The starting design is an 82-residue minibinder that lays two helices across the strands of its target, a SnoaL-like domain-containing protein from Burkholderiales.

Starting binder: SQEREAQAILNLFKKLIEIFKDEPSEFLPILKDPLRHMARMNLSPKIKKELEEMVEDYRKKLDPKDRKRLEKIVKEVERESS

Target: MLPVLDQFYGALKALSAPGLAACVTNDFVLDWQGTDGIPWAGRWQGVEGLLAFVGKLEACLEIQDVQRLHVLEQGEVAVVVLRGRWRIKSTGRQVQATAANLFTFADGRIRSYTVLNNSAAFAEALAALPT

Folding the sequences together gives this model.
């Protein structure tokens, strides 16, 4: 499972539609768990959804640091724990948080990617007065 | 199957609680989203019981301030799931 995850992150960073199509199932969904008011939250379907999601992130956030802390696997499920630091472009506020990224797999491909990040911290930083 | 997937997710979250056992300030802020995710799954009674036991076991290990934070998170998830 780790090789297909590495291929997926590489294809996502490169914005490669063929690369993403090779890593995900036809019914793939990214679900960024969060509250209303977070522009990149919600469900994003397929390769087109992934590219739109990255576009929304790039419009709203600067990634300052992301570290992979743990990878846990059981059956057709994996959790990747990341610690990251982001800056909200609209307010200039920074968010430092630990995320648990939940992956499910089918037929050697990623079926779902659920982001379990500190969505409350992002909502607060988005609503805050600019610095 | 959904049952096998839900069991695997639960088992992995149990491992996450152990990994972060000495860092509740890091783990509590993000715990709501995992609990909301599990609440939206169609969980069998067996897995619902295991989830409740996992949360209660974690609660017992927390100091009183962090217990209140956990209880607030659980209440919020329950309200959203009603």
């Amino acid at each position: 499972m780790l090789p297909v995850l590495d291929q997926f992150y590489g294809a996502l960073k490169a914005l490669s539609a063929p690369g993403l199509a090779a890593c995900v199932t036809n019914d793939f969904v990214l679900d960024w768990q969060g509250t209303d008011g977070i522009p990149w939250a919600g469900r994003w379907q397929g390769v087109e959804g992934l590219l739109a999601f990255v576009g929304k992130l790039e419009a709203c956030l600067e990634i300052q640091d992301v570290q992979r802390l743990h990878v846990l696997e059981q059956g057709e499920v994996a959790v990747v724990v990341l610690r990251g630091r982001w800056r909200i472009k609209s307010t200039g506020r920074q968010v430092q948080a630990t995320a648990a990224n939940l992956f499910t797999f089918a037929d050697g491909r990623i079926r779902s990617y659920t982001v379990l990040n500190n969505s409350a911290a992002f909502a607060e930083a988005l609503a805050a007065l600019p610095t | 199957s959904q049952e096998r997937e839900a069991q695997a997710i639960l088992n992995l979250f149990k491992k996450l609680i152990e990994i972060f056992k000495d860092e509740p300030s890091e783990f509590l802020p993000i715990l709501k989203d995992p609990l909301r995710h599990m609440a939206r799954m169609n969980l069998s009674p067996k897995i619902k019981k295991e989830l409740e036991e996992m949360v209660e076991d974690y609660r017992k290990k927390l100091d009183p301030k962090d217990r209140k934070r956990l209880e607030k998170i659980v209440k919020e998830v329950e309200r959203e799931s009603s």

On binder helix 1, L12 nestles among target L72, E73, Q74, V77, A78 and V79. On helix 2, E26 forms a salt bridge with target R83, while D33 and P34 rest against target L116. All structures and binding effects here come from computation, not experiment. Each round edits the reference, the best binder so far, and is judged against it.

Does F13I raise affinity, lower it or leave it alone? It lowers predicted affinity. F13, on helix 1, only grazes target L116, and isoleucine makes no lasting contact. So faint a contact explains little, though the ring may also support the binder's own fold.

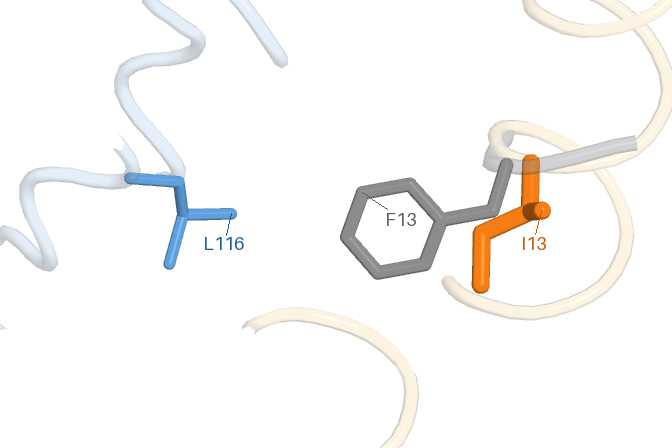
F13I near target L116, with the old side chain gray, the new one orange and the target blue. Throughout, dashed lines are the polar contacts of just the one model drawn; the discussion ignores those that don't recur across predictions.

Does N11T make the binder hold more tightly? No, predicted binding stays about the same. Both small polar side chains lean from helix 1 onto target Q74, so they appear interchangeable. The reference keeps N11.

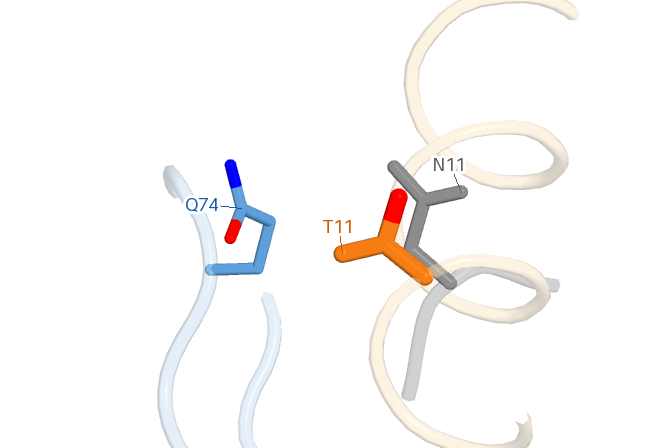
N11T beside target Q74.

Is it true that L12S/L16I/D33S changes binding very little? No, modelled binding deteriorates sharply. S12 merely brushes target L72 and V79, where leucine filled a broad patch. I16 adds target V81, and S33 loses a hydrogen bond to target S119. Lost hydrophobic packing at position 12 is a plausible cause, but the edits are not separated.

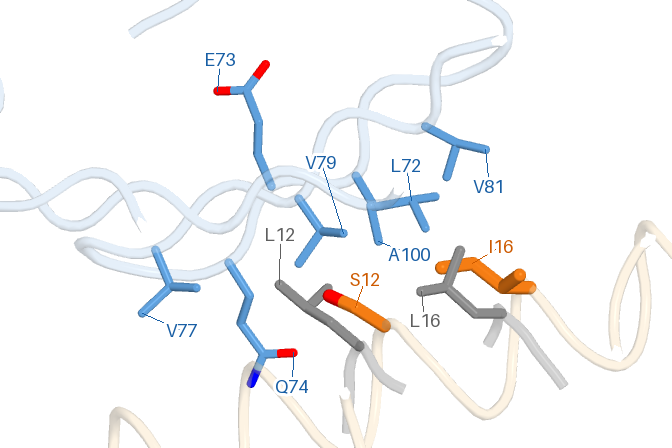
L12S and L16I among target L72, Q74, V77, V79 and V81.

Would you class Q2A as helpful, harmful or neutral? Helpful: predicted affinity rises, and this variant becomes the reference. Neither residue, at the start of helix 1, steadily touches the target. Elsewhere, binder I9 gains target V77 and binder L16 gains target V79, suggesting an indirect effect, perhaps through alanine's preference for helices.

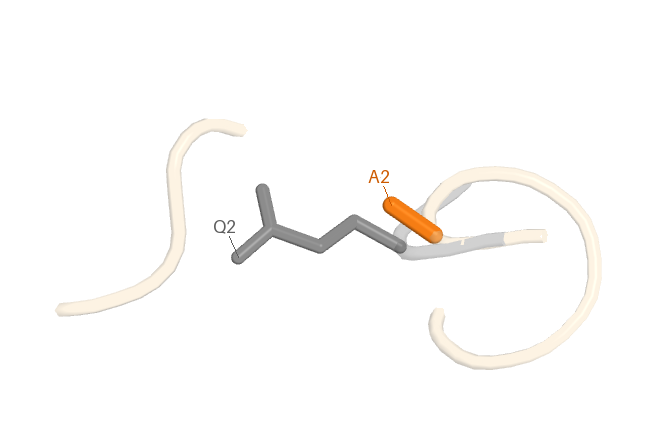
Q2A, with no target residue near enough to draw.

Does I9T improve binding? Yes, predicted binding rises greatly, and the edit joins Q2A in the reference. Isoleucine touches target V77 and L102, while threonine keeps only L102. Binder F20 now reaches target T98, and binder R36 hydrogen-bonds to target Q33. A smaller side chain on helix 1 may let both helices settle better.

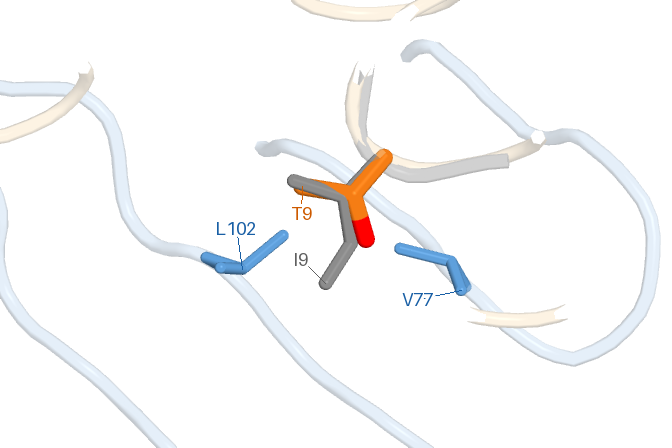
I9T with target V77 and L102.

Is it fair to say F13M/I30M/R36L makes little difference? No, computed binding falls steeply and the pose shifts. M13 loses target L116, and L36, on helix 2, cannot make arginine's hydrogen bond to target Q33. M30 trades target N118 for A99 and L116. No single edit can take the blame.

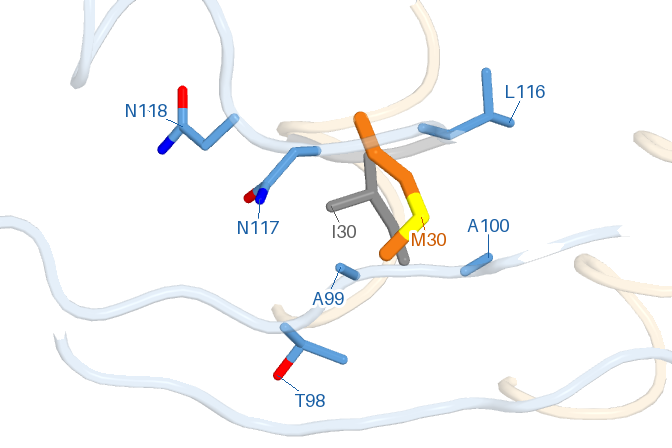
I30M among target T98, A99, L116, N117 and N118.

Is A8S affinity-enhancing, affinity-reducing or neutral? It is predicted to be neutral, so A8 stays. Serine sits on helix 1 against target Q74 and V77 just as alanine does, apparently small enough to fit.

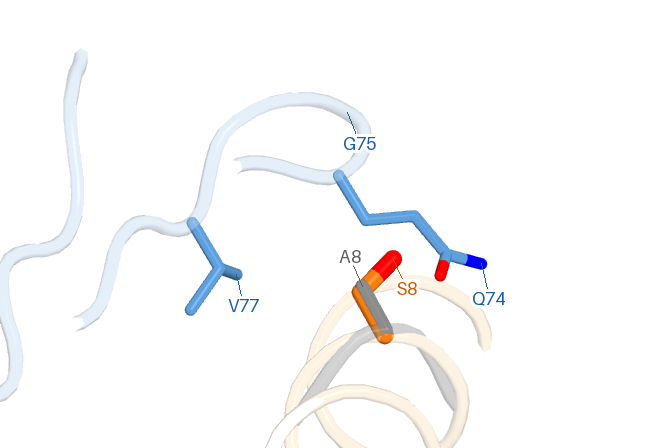
A8S beside target Q74, G75 and V77.

Does E5S/L12M/R36Y give a better binder? No, it is predicted to bind far worse. S5 lets go of target T104, Y36 loses the bond to target Q33, and M12 touches only target V77 and L102 in a shifted pose. Flexible methionine may fill the patch less well than branched leucine, although the other edits could contribute.

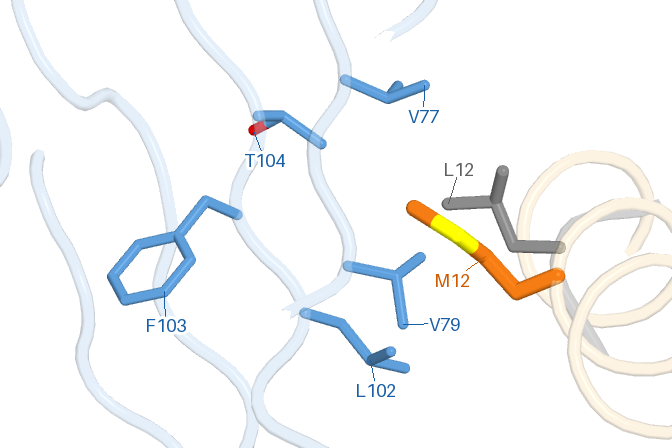
L12M near target V77, V79 and L102, with the old binder laid onto the new pose.

Does binding stay much the same with E5P? No, it is predicted to weaken severely. Glutamate lies against target T104, whereas proline only skims target V77, and binder R36 loses its bond to target Q33. Proline lacks a backbone amide hydrogen and may distort this early part of helix 1.

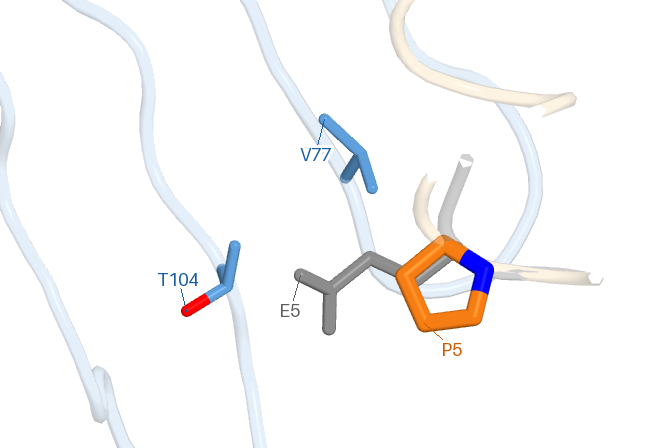
E5P with target V77 and T104.

Which way, if any, does A8E move affinity? Downward, in the prediction. Glutamate gives up alanine's contacts with target Q74 and V77 for a salt bridge to target R111. The pose shifts, binder T9 leaves target L102, and binder R4 approaches the like-charged R111. The new bridge seems not to repay the disturbed packing.

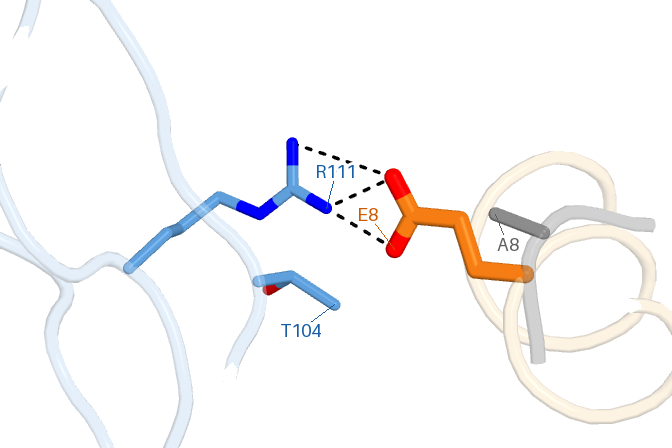
A8E near target T104 and R111, with the old binder laid onto the new pose.

Does E26R strengthen binding? No, predicted binding is far worse. Glutamate pairs with target R83 and hydrogen-bonds to target T98, so arginine would put positive charge beside positive charge. Repulsion is a likely explanation, but the variant cannot be placed reliably, leaving its contacts unknown.

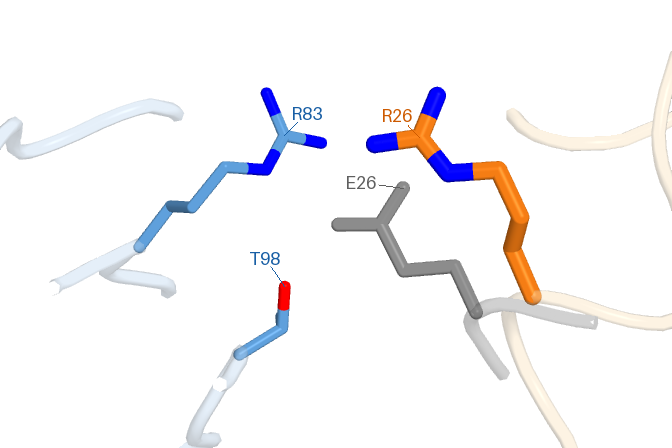
E26R by target R83 and T98, with the variant laid onto the earlier design's pose.

Is it true that F13W hardly matters? No, modelled binding drops a long way. In the reference, F13 rests on target L116. Tryptophan also reaches target V79 and A100, but binder N11 loses its hydrogen bond to target Q74, and binder L16 and F20 lose target V79 and T98 respectively. The larger ring may crowd its neighbours away.

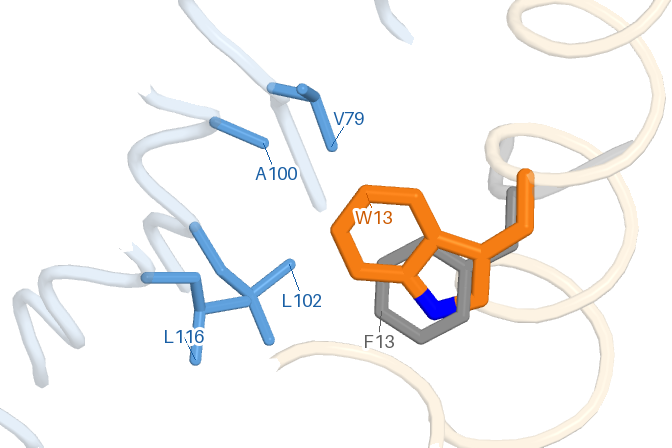
F13W among target V79, A100, L102 and L116.

Is E5N/I19N/P34A a gain, a loss or neither? A predicted gain, and all three edits enter the reference. N5 moves from target T104 to V77. N19, on helix 1, gives up target L72 but hydrogen-bonds to target H70, while A34 nearly loses target L116. Binder D33 replaces R36 in bonding to target Q33, through a backbone hydrogen bond. The polar pairing with H70 may help, but no edit is tested alone.

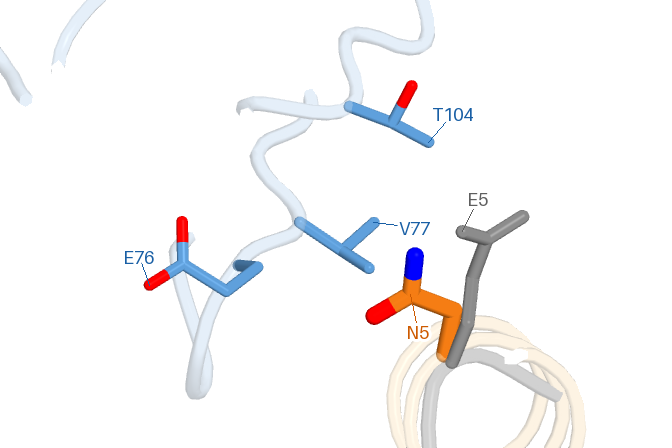
E5N near target E76, V77 and T104.

Does L16Y/I30V/R36K tighten the grip? No, computed binding is much weaker. Y16 leaves target L72 and V79 for H70 and V81, and binder N19 loses target H70, perhaps displaced by the bulky ring. The shorter V30 loses target A99, and K36 makes no stable contact. Each edit's share is unresolved.

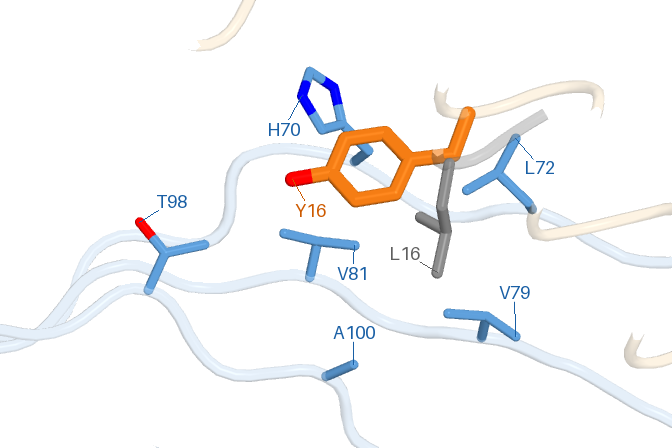
L16Y among target H70, L72, V79 and V81.

Does F20Y leave binding essentially unchanged? No, predicted binding deteriorates. Tyrosine, on helix 1, keeps target V81 and T98 and adds H70, but binder N19 loses target H70 and binder L16 loses target V79. The extra hydroxyl may intrude where the asparagine meets the histidine.

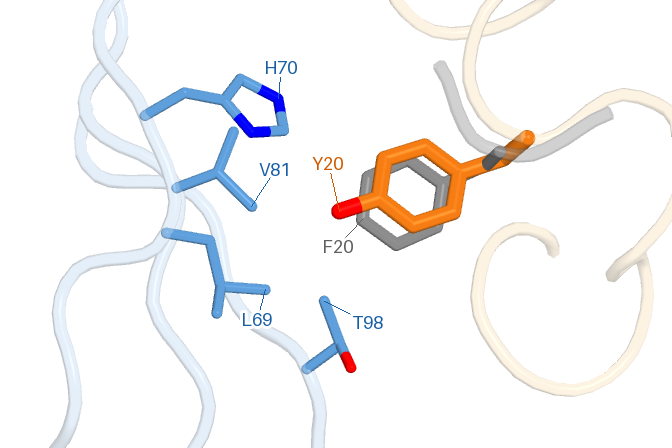
F20Y with target H70, V81 and T98.

Does N19F bind the target better? No, modelled binding is about level, so N19 remains. Phenylalanine gives up the hydrogen bond to target H70 and lies against target L69 and H70. Added packing seems to offset the lost polar contact.

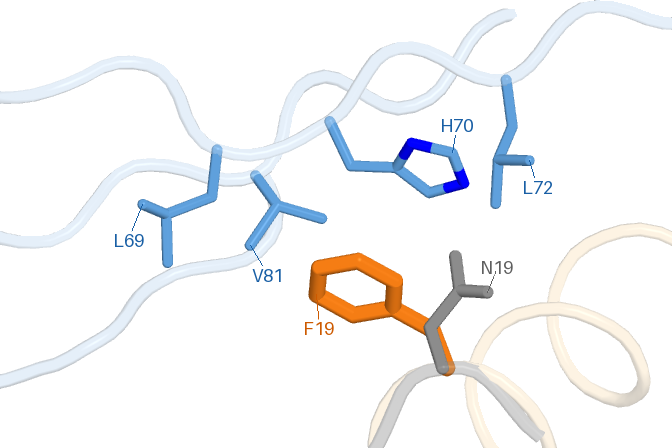
N19F beside target L69, H70 and L72.

The best design overall carries Q2A/E5N/I9T/I19N/P34A. It is predicted to bind far better than the start, with a confidently modelled interface.

Final binder: SAERNAQATLNLFKKLIENFKDEPSEFLPILKDALRHMARMNLSPKIKKELEEMVEDYRKKLDPKDRKRLEKIVKEVERESS

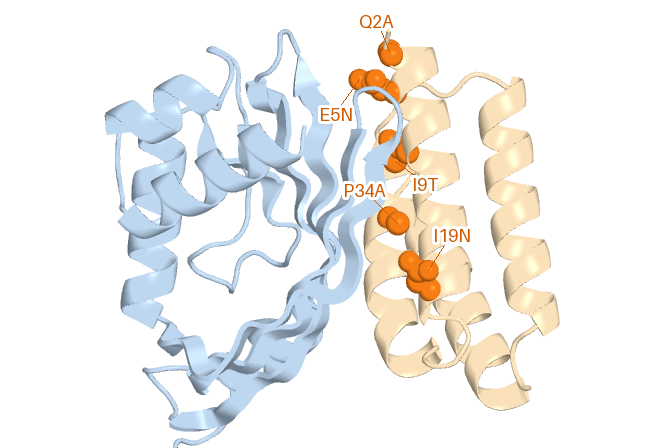
The final complex, with the target pale blue, the binder pale orange and side chains changed from the start as orange spheres.

Against this target, the predictions favor a hydrophobic face on helix 1, with binder L12 and L16 over the patch around target L72 and V79, and phenylalanines at 13 and 20 against target L116 and V81. On helix 2 they favor acidic E26 opposite target R83, with I30 on target T98. The evidence for binder L12, L16 and I30 comes only from combined edits.

Around that core, they favor small binder residues: alanine at 2, alanine or serine at 8, and especially threonine at 9. Position 11 accepts asparagine or threonine, and position 19 can meet target H70 with an amide or an aromatic ring. They advise against proline at 5, glutamate at 8, isoleucine or tryptophan at 13, tyrosine at 20 and positive charge at 26, and against extra bulk that wins new contacts at its neighbours' expense.